# Reading a Nanobody Interface, One Substitution at a Time

The target is a DUF7344 domain-containing protein from Halobacteria; DUF marks a domain of unknown function. The sequence may be one domain of it.

Target sequence: MDGDQLSLDTVFDLLSHSRRRHALAVLGNYDEPMTLADLADEVAVRQHEASLDEISAEEVADIYFRLYHKDVPKLTAADVVAYDQERDLVAADDNLDQCLEHFPARDE

The binder is a nanobody, a single antibody domain that makes contact mainly through three loops, CDR1 to CDR3.

Starting binder sequence: QVQLVESGGGLVQPGGRLRLSCAASGFTFKVYIMQWYRQSPGTERELVAAISPSGRYTDYGDSVKGRFTISRDNAKTTVYLEMNSLKPEDTATYYCSANRGGREYWGRGTQVTVSS

Residues are numbered sequentially along each chain. Both structures and outcomes are computed: a model's judgment of the interface, not a laboratory test, decides how each substitution fares.

The binder sits against a helical surface of the target that mixes acids (E58, D62), aromatics (Y64, F65), bases (R66, K70) and H69. In the starting model, binder I33 in CDR1 lies against target Y64, F65 and H69. In CDR2, binder R56 forms a salt bridge with target D62, and binder D59 forms one with target K70. The CDR3 loop contributes a backbone hydrogen bond from binder G102 to target Y64.

## Step 1: P53Q

Binder P53, in CDR2, rests against target A61. What happens when this rigid, nonpolar residue becomes glutamine, which is longer, flexible and polar?

Prediction: computed binding goes up by a large margin, and Q53 is carried forward. Q53 still touches A61, while binder S52 loses its hydrogen bond to target D62. The listed contacts therefore don't explain the gain; glutamine's greater flexibility may help.

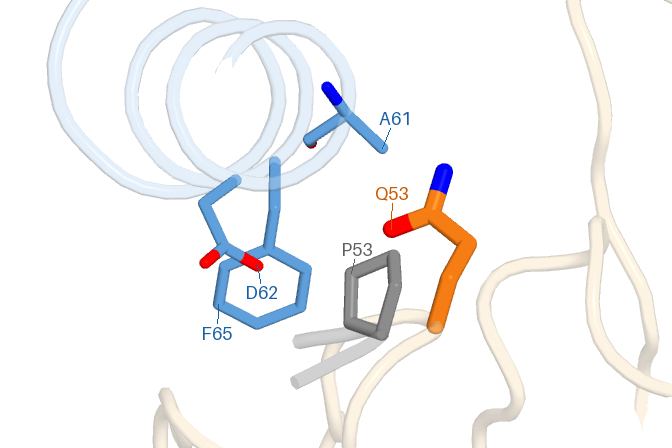
P53Q, with the old side chain in gray, the new one in orange and target residues A61, D62 and F65 in blue. Throughout, dashed lines are the polar contacts of just the one model drawn; a bond that most other predictions lack is treated as absent in the text.

## Step 2: I33H

Binder I33 sits in CDR1 among target Y64, F65 and H69. Could histidine, which is aromatic and polar, do better there?

Prediction: the variant ranks worse, so I33 stays. This happens even though H33 keeps all three contacts, adds Y68 and forms a hydrogen bond with H69. Elsewhere, binder N99 gains contact with Y68 and Q53 loses A61. More contacts don't mean a better rank here; placing a polar ring in a largely aromatic pocket may carry a cost.

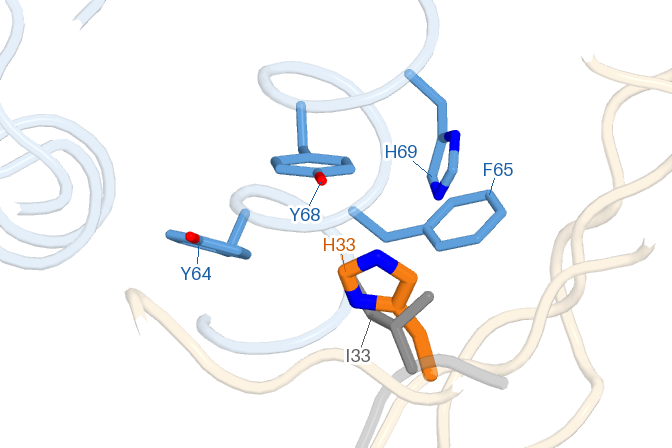
I33H beside target residues Y64, F65, Y68 and H69.

## Step 3: G101L

Binder G101, in CDR3, has only marginal contact with target Y64 and D88, the latter on a strand. Does leucine, with a sizeable nonpolar side chain, make use of the space?

Prediction: computed binding goes down sharply, and G101 is retained. The model finds no reliable placement for L101, so its contacts can't be read. One possibility is that a purely nonpolar side chain is a poor match for surroundings that include the charged D88.

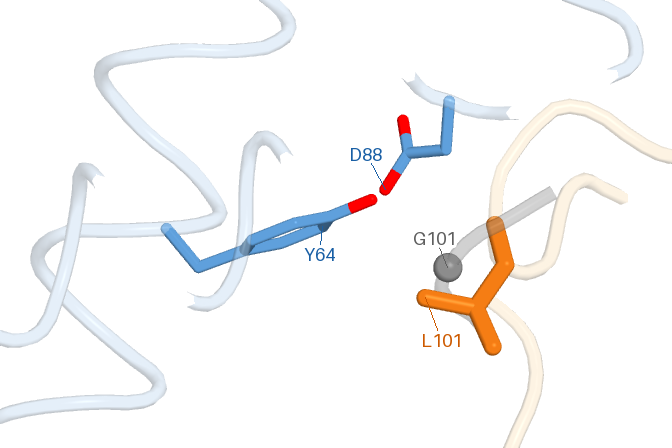
G101L near target residues Y64 and D88.

## Step 4: G101Y

The same glycine, with the same faint contacts, now becomes tyrosine: large again, but aromatic and carrying a hydroxyl. Is that difference enough to matter?

Prediction: this substitution is predicted to boost binding, and Y101 joins the best design so far. Y101 now lies against target A37 and Y64. An aromatic ring next to Y64, with a polar group that tolerates a mixed environment, is a plausible reason.

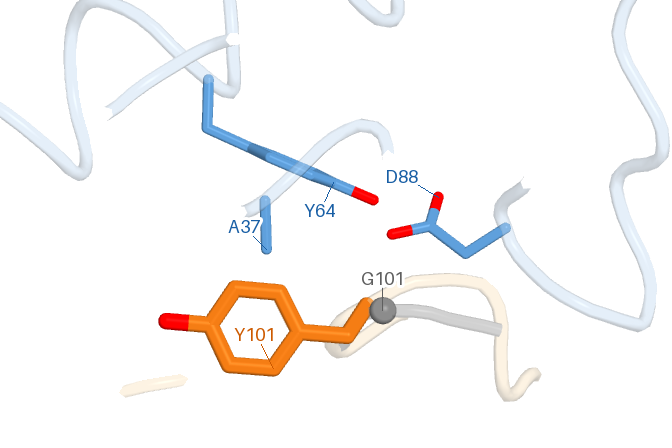
G101Y near target residues A37, Y64 and D88.

## Step 5: S54D

Binder S54, in CDR2, touches target E58 and hydrogen-bonds to target D62. What does aspartate, similar in size but negatively charged, do in its place?

Prediction: the variant ranks far worse, and S54 remains. No trustworthy position emerges for D54. The likely reason is charge: a third acid beside E58 and D62 should be repelled.

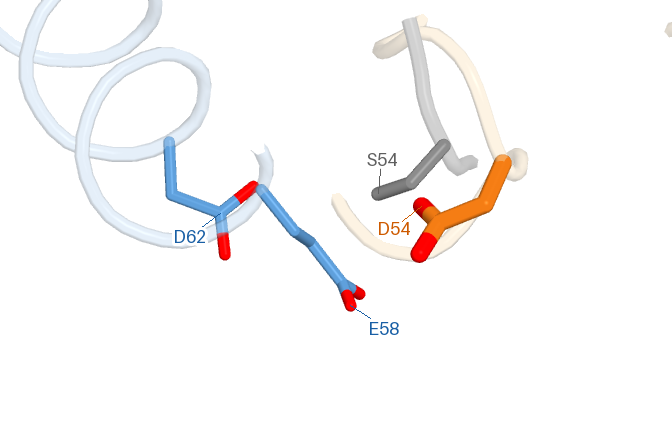
S54D near target residues E58 and D62.

## Step 6: S52P

Binder S52, also in CDR2, lies against target F65. Can proline, which is nonpolar but rigid, take over that contact?

Prediction: computed binding falls steeply, so S52 stays. P52 does keep F65, and the model even adds a salt bridge from binder R56 to target E59 and contact between binder D59 and F65. Contacts don't account for the loss; proline's rigidity may disturb the shape of the loop.

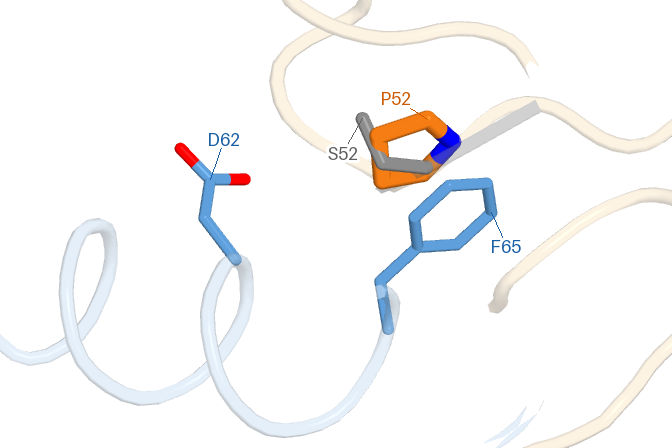
S52P near target residues D62 and F65.

## Step 7: A50W

Binder A50, at the start of CDR2, fits against target F65 and H69. Would tryptophan, the largest side chain, gain from having two aromatic neighbors?

Prediction: it is predicted to diminish binding greatly, and A50 is kept. W50 has no dependable modelled placement. Sheer size is the probable problem, since alanine already touches both neighbors and may leave little room.

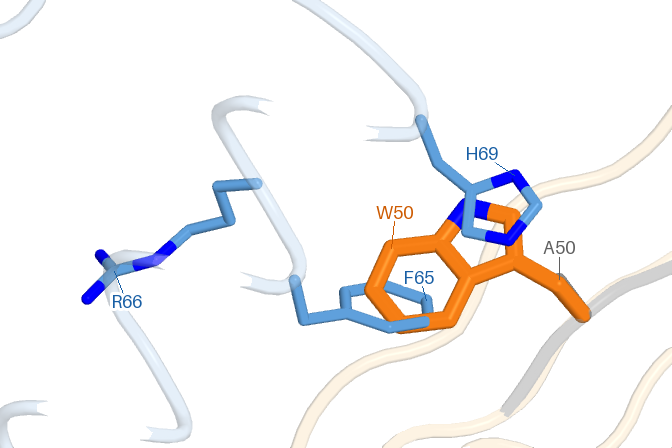
A50W laid onto the earlier design's pose, with target residues F65, R66 and H69.

## Step 8: I33D

Back in CDR1, binder I33 now touches target Y64 and F65 in the best design so far. How does a short, negatively charged aspartate fare there?

Prediction: the variant ranks worse, and I33 holds its place. D33 keeps F65 but loses Y64. Hydrogen bonds from binder S52 to target D62 and from the backbone of binder G102 to target Y64 appear, without rescuing the rank. A charged group is probably a weak partner for aromatic residues that isoleucine can cover.

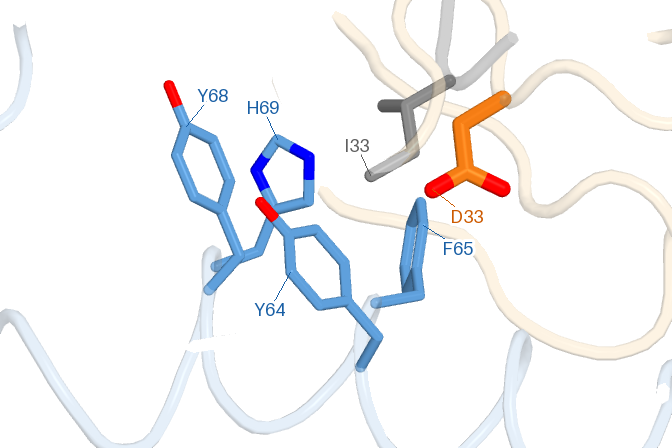
I33D near target residues Y64, F65, Y68 and H69.

## Step 9: I33Y

Still at binder I33, beside target Y64 and F65, the next substitution is tyrosine. Does an aromatic side chain suit an aromatic neighborhood?

Prediction: computed binding drops by a large margin, leaving I33 in place. Y33 can't be positioned with confidence. Tyrosine is considerably bulkier than isoleucine, so crowding is a reasonable guess.

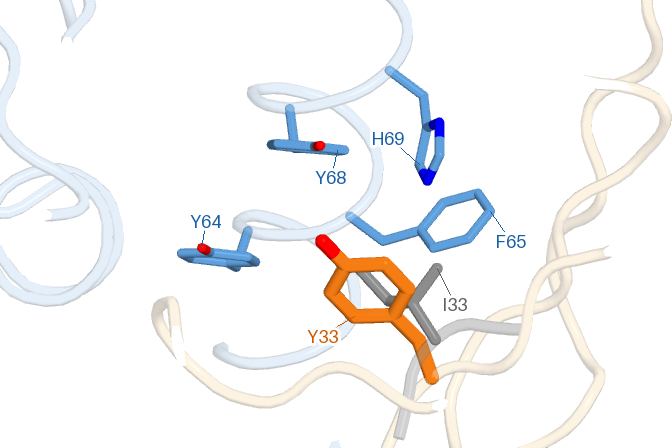
I33Y near target residues Y64, F65, Y68 and H69.

## Step 10: A50V

Binder A50 again touches target F65 and H69. Valine is only slightly larger and equally nonpolar; is the extra bulk welcome?

Prediction: the variant ranks far worse, so A50 stays. V50 keeps both contacts, but binder Q35 loses its hydrogen bond and its packing to H69, and binder L47 loses H69 as well. Contacts from I33 to Y68 and from D59 to H69 appear instead. Even modest added size seems to shift the neighboring residues.

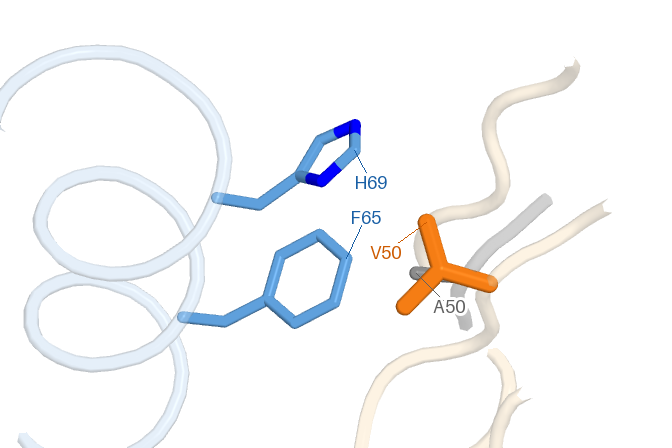
A50V near target residues F65 and H69.

## Step 11: G102H

Binder G102, in CDR3, now makes its backbone hydrogen bond to target Q85. What follows when glycine, which has no side chain, becomes histidine?

Prediction: it is predicted to diminish binding strongly, and G102 is retained. The hydrogen bond disappears, and H102 only grazes Q85 and E86. A bulky side chain may keep the backbone from its former position.

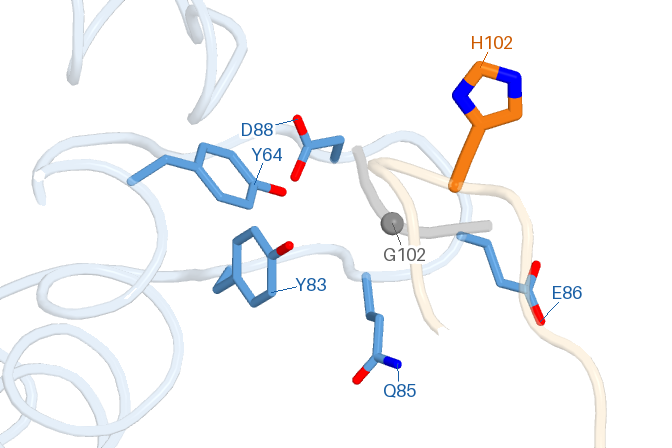
G102H near target residues Y64, Y83, Q85, E86 and D88.

## Step 12: G102P

At the same binder glycine, with the same backbone bond to target Q85, proline is smaller than histidine but much more rigid than glycine. Does the loop accept it?

Prediction: computed binding goes down heavily, and G102 stays once more. The model offers no reliable placement for P102. Lost backbone flexibility is the likeliest explanation.

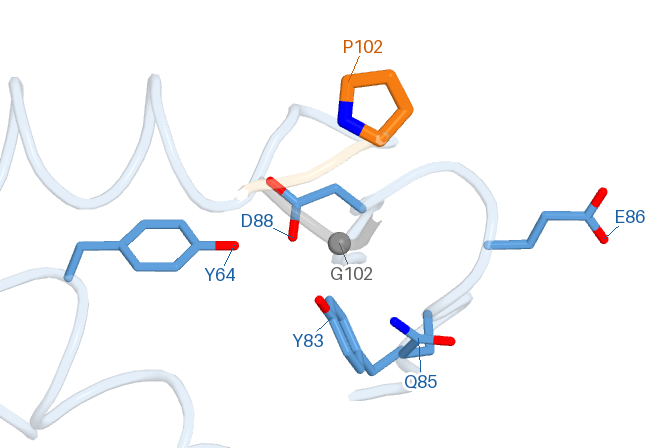
G102P laid onto the earlier design's pose, with target residues Y64, Y83, Q85, E86 and D88.

## Step 13: Y57F

Binder Y57, in CDR2, lies against target D62, F65 and R66. Phenylalanine keeps the ring and removes the hydroxyl. How much does that hydroxyl matter?

Prediction: computed binding is essentially unchanged, and Y57 is kept. F57 touches the same three residues, which suggests that the ring does most of the work.

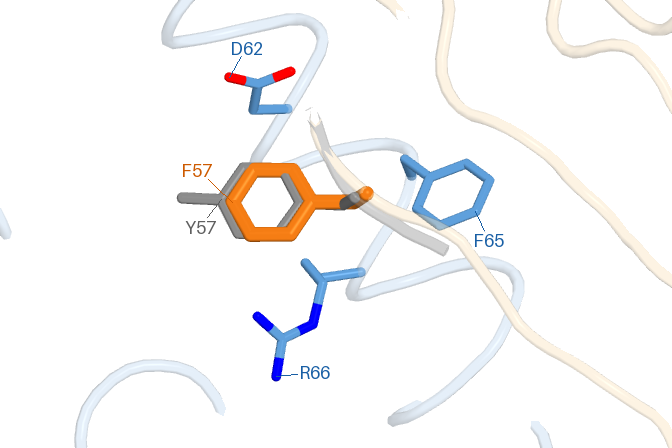
Y57F near target residues D62, F65 and R66.

## Step 14: N99L

Binder N99, in CDR3, hydrogen-bonds to target Y68. Is it worth trading that bond for leucine's nonpolar surface?

Prediction: the variant ranks better, and L99 enters the best design so far. L99 lies against Y68, and the backbone of binder G102 gains a hydrogen bond to target Y64. Nonpolar contact with the tyrosine ring may be worth more than the lost bond.

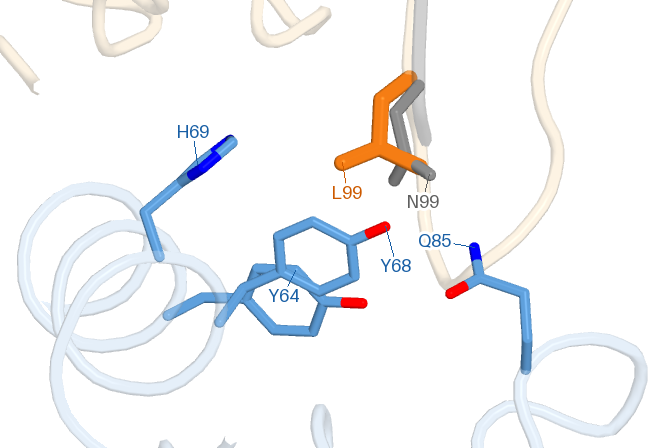
N99L near target residues Y64, Y68, H69 and Q85.

## Step 15: E104D

Binder E104, in CDR3, sits at the margin, with slight contact to target Y68 and Q85. Aspartate keeps the charge on a shorter side chain. Does the change register?

Prediction: it ranks about level, so E104 stays. D104 forms a hydrogen bond to Q85, yet this brings no clear benefit, perhaps because the charge is the same and the position is peripheral.

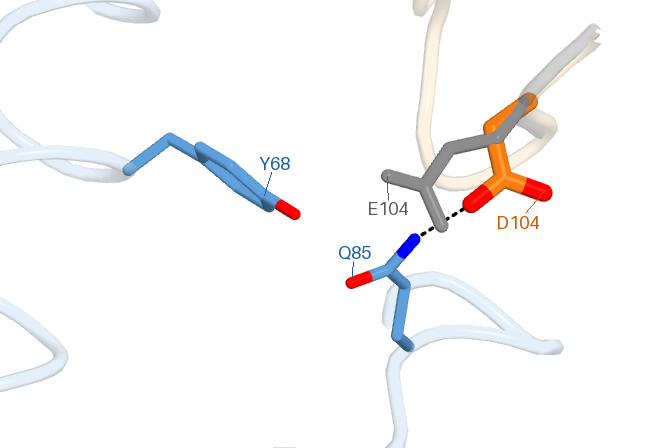
E104D near target residues Y68 and Q85.

## Step 16: S54T

Binder S54 still touches target E58 and hydrogen-bonds to target D62. Threonine keeps the hydroxyl and adds a methyl group. Is there room?

Prediction: computed binding holds steady, and S54 remains. T54 keeps both interactions, although binder R56 loses a salt bridge with E58. An uncharged hydroxyl side chain appears to be what this position needs.

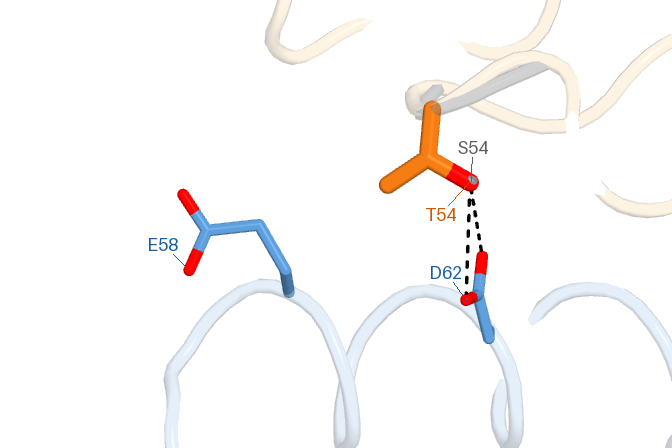
S54T near target residues E58 and D62.

## The best design overall

The best design combines P53Q/G101Y/N99L and ranks far better than the starting binder.

Final binder sequence: QVQLVESGGGLVQPGGRLRLSCAASGFTFKVYIMQWYRQSPGTERELVAAISQSGRYTDYGDSVKGRFTISRDNAKTTVYLEMNSLKPEDTATYYCSALRYGREYWGRGTQVTVSS

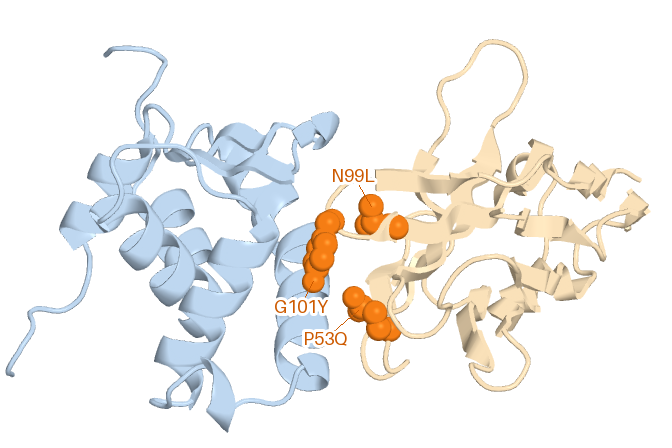
The whole final complex, with the target in pale blue, the binder in pale orange and the side chains that differ from the start as orange spheres.

## What this target wants from a binder

The predictions favor a compact, nonpolar center. Position 33 does best as isoleucine against target Y64 and F65; polar, charged and bulkier replacements all rank lower. Position 50 needs to stay as small as alanine, because even valine is costly beside F65 and H69.

Around that center, CDR2 calls for matched charge and polarity. Binder R56 pairs with target E58 and D62, and binder D59 with K70, though neither was varied. Position 54 suits a small hydroxyl side chain, serine or threonine, and an added acid there should be avoided. Position 57 wants an aromatic ring, with or without its hydroxyl. Proline is disfavored at 52, and glutamine is preferred to it at 53, for reasons the contacts leave open.

In CDR3, the predictions favor leucine at 99 against Y68 and tyrosine at 101 against A37 and Y64, where leucine fails. Position 102 is best left as glycine, whose backbone bonds to Y64 and Q85. The broader lesson is that an extra contact in a model is no guarantee of a better rank: fit, charge and loop flexibility seem to count as well.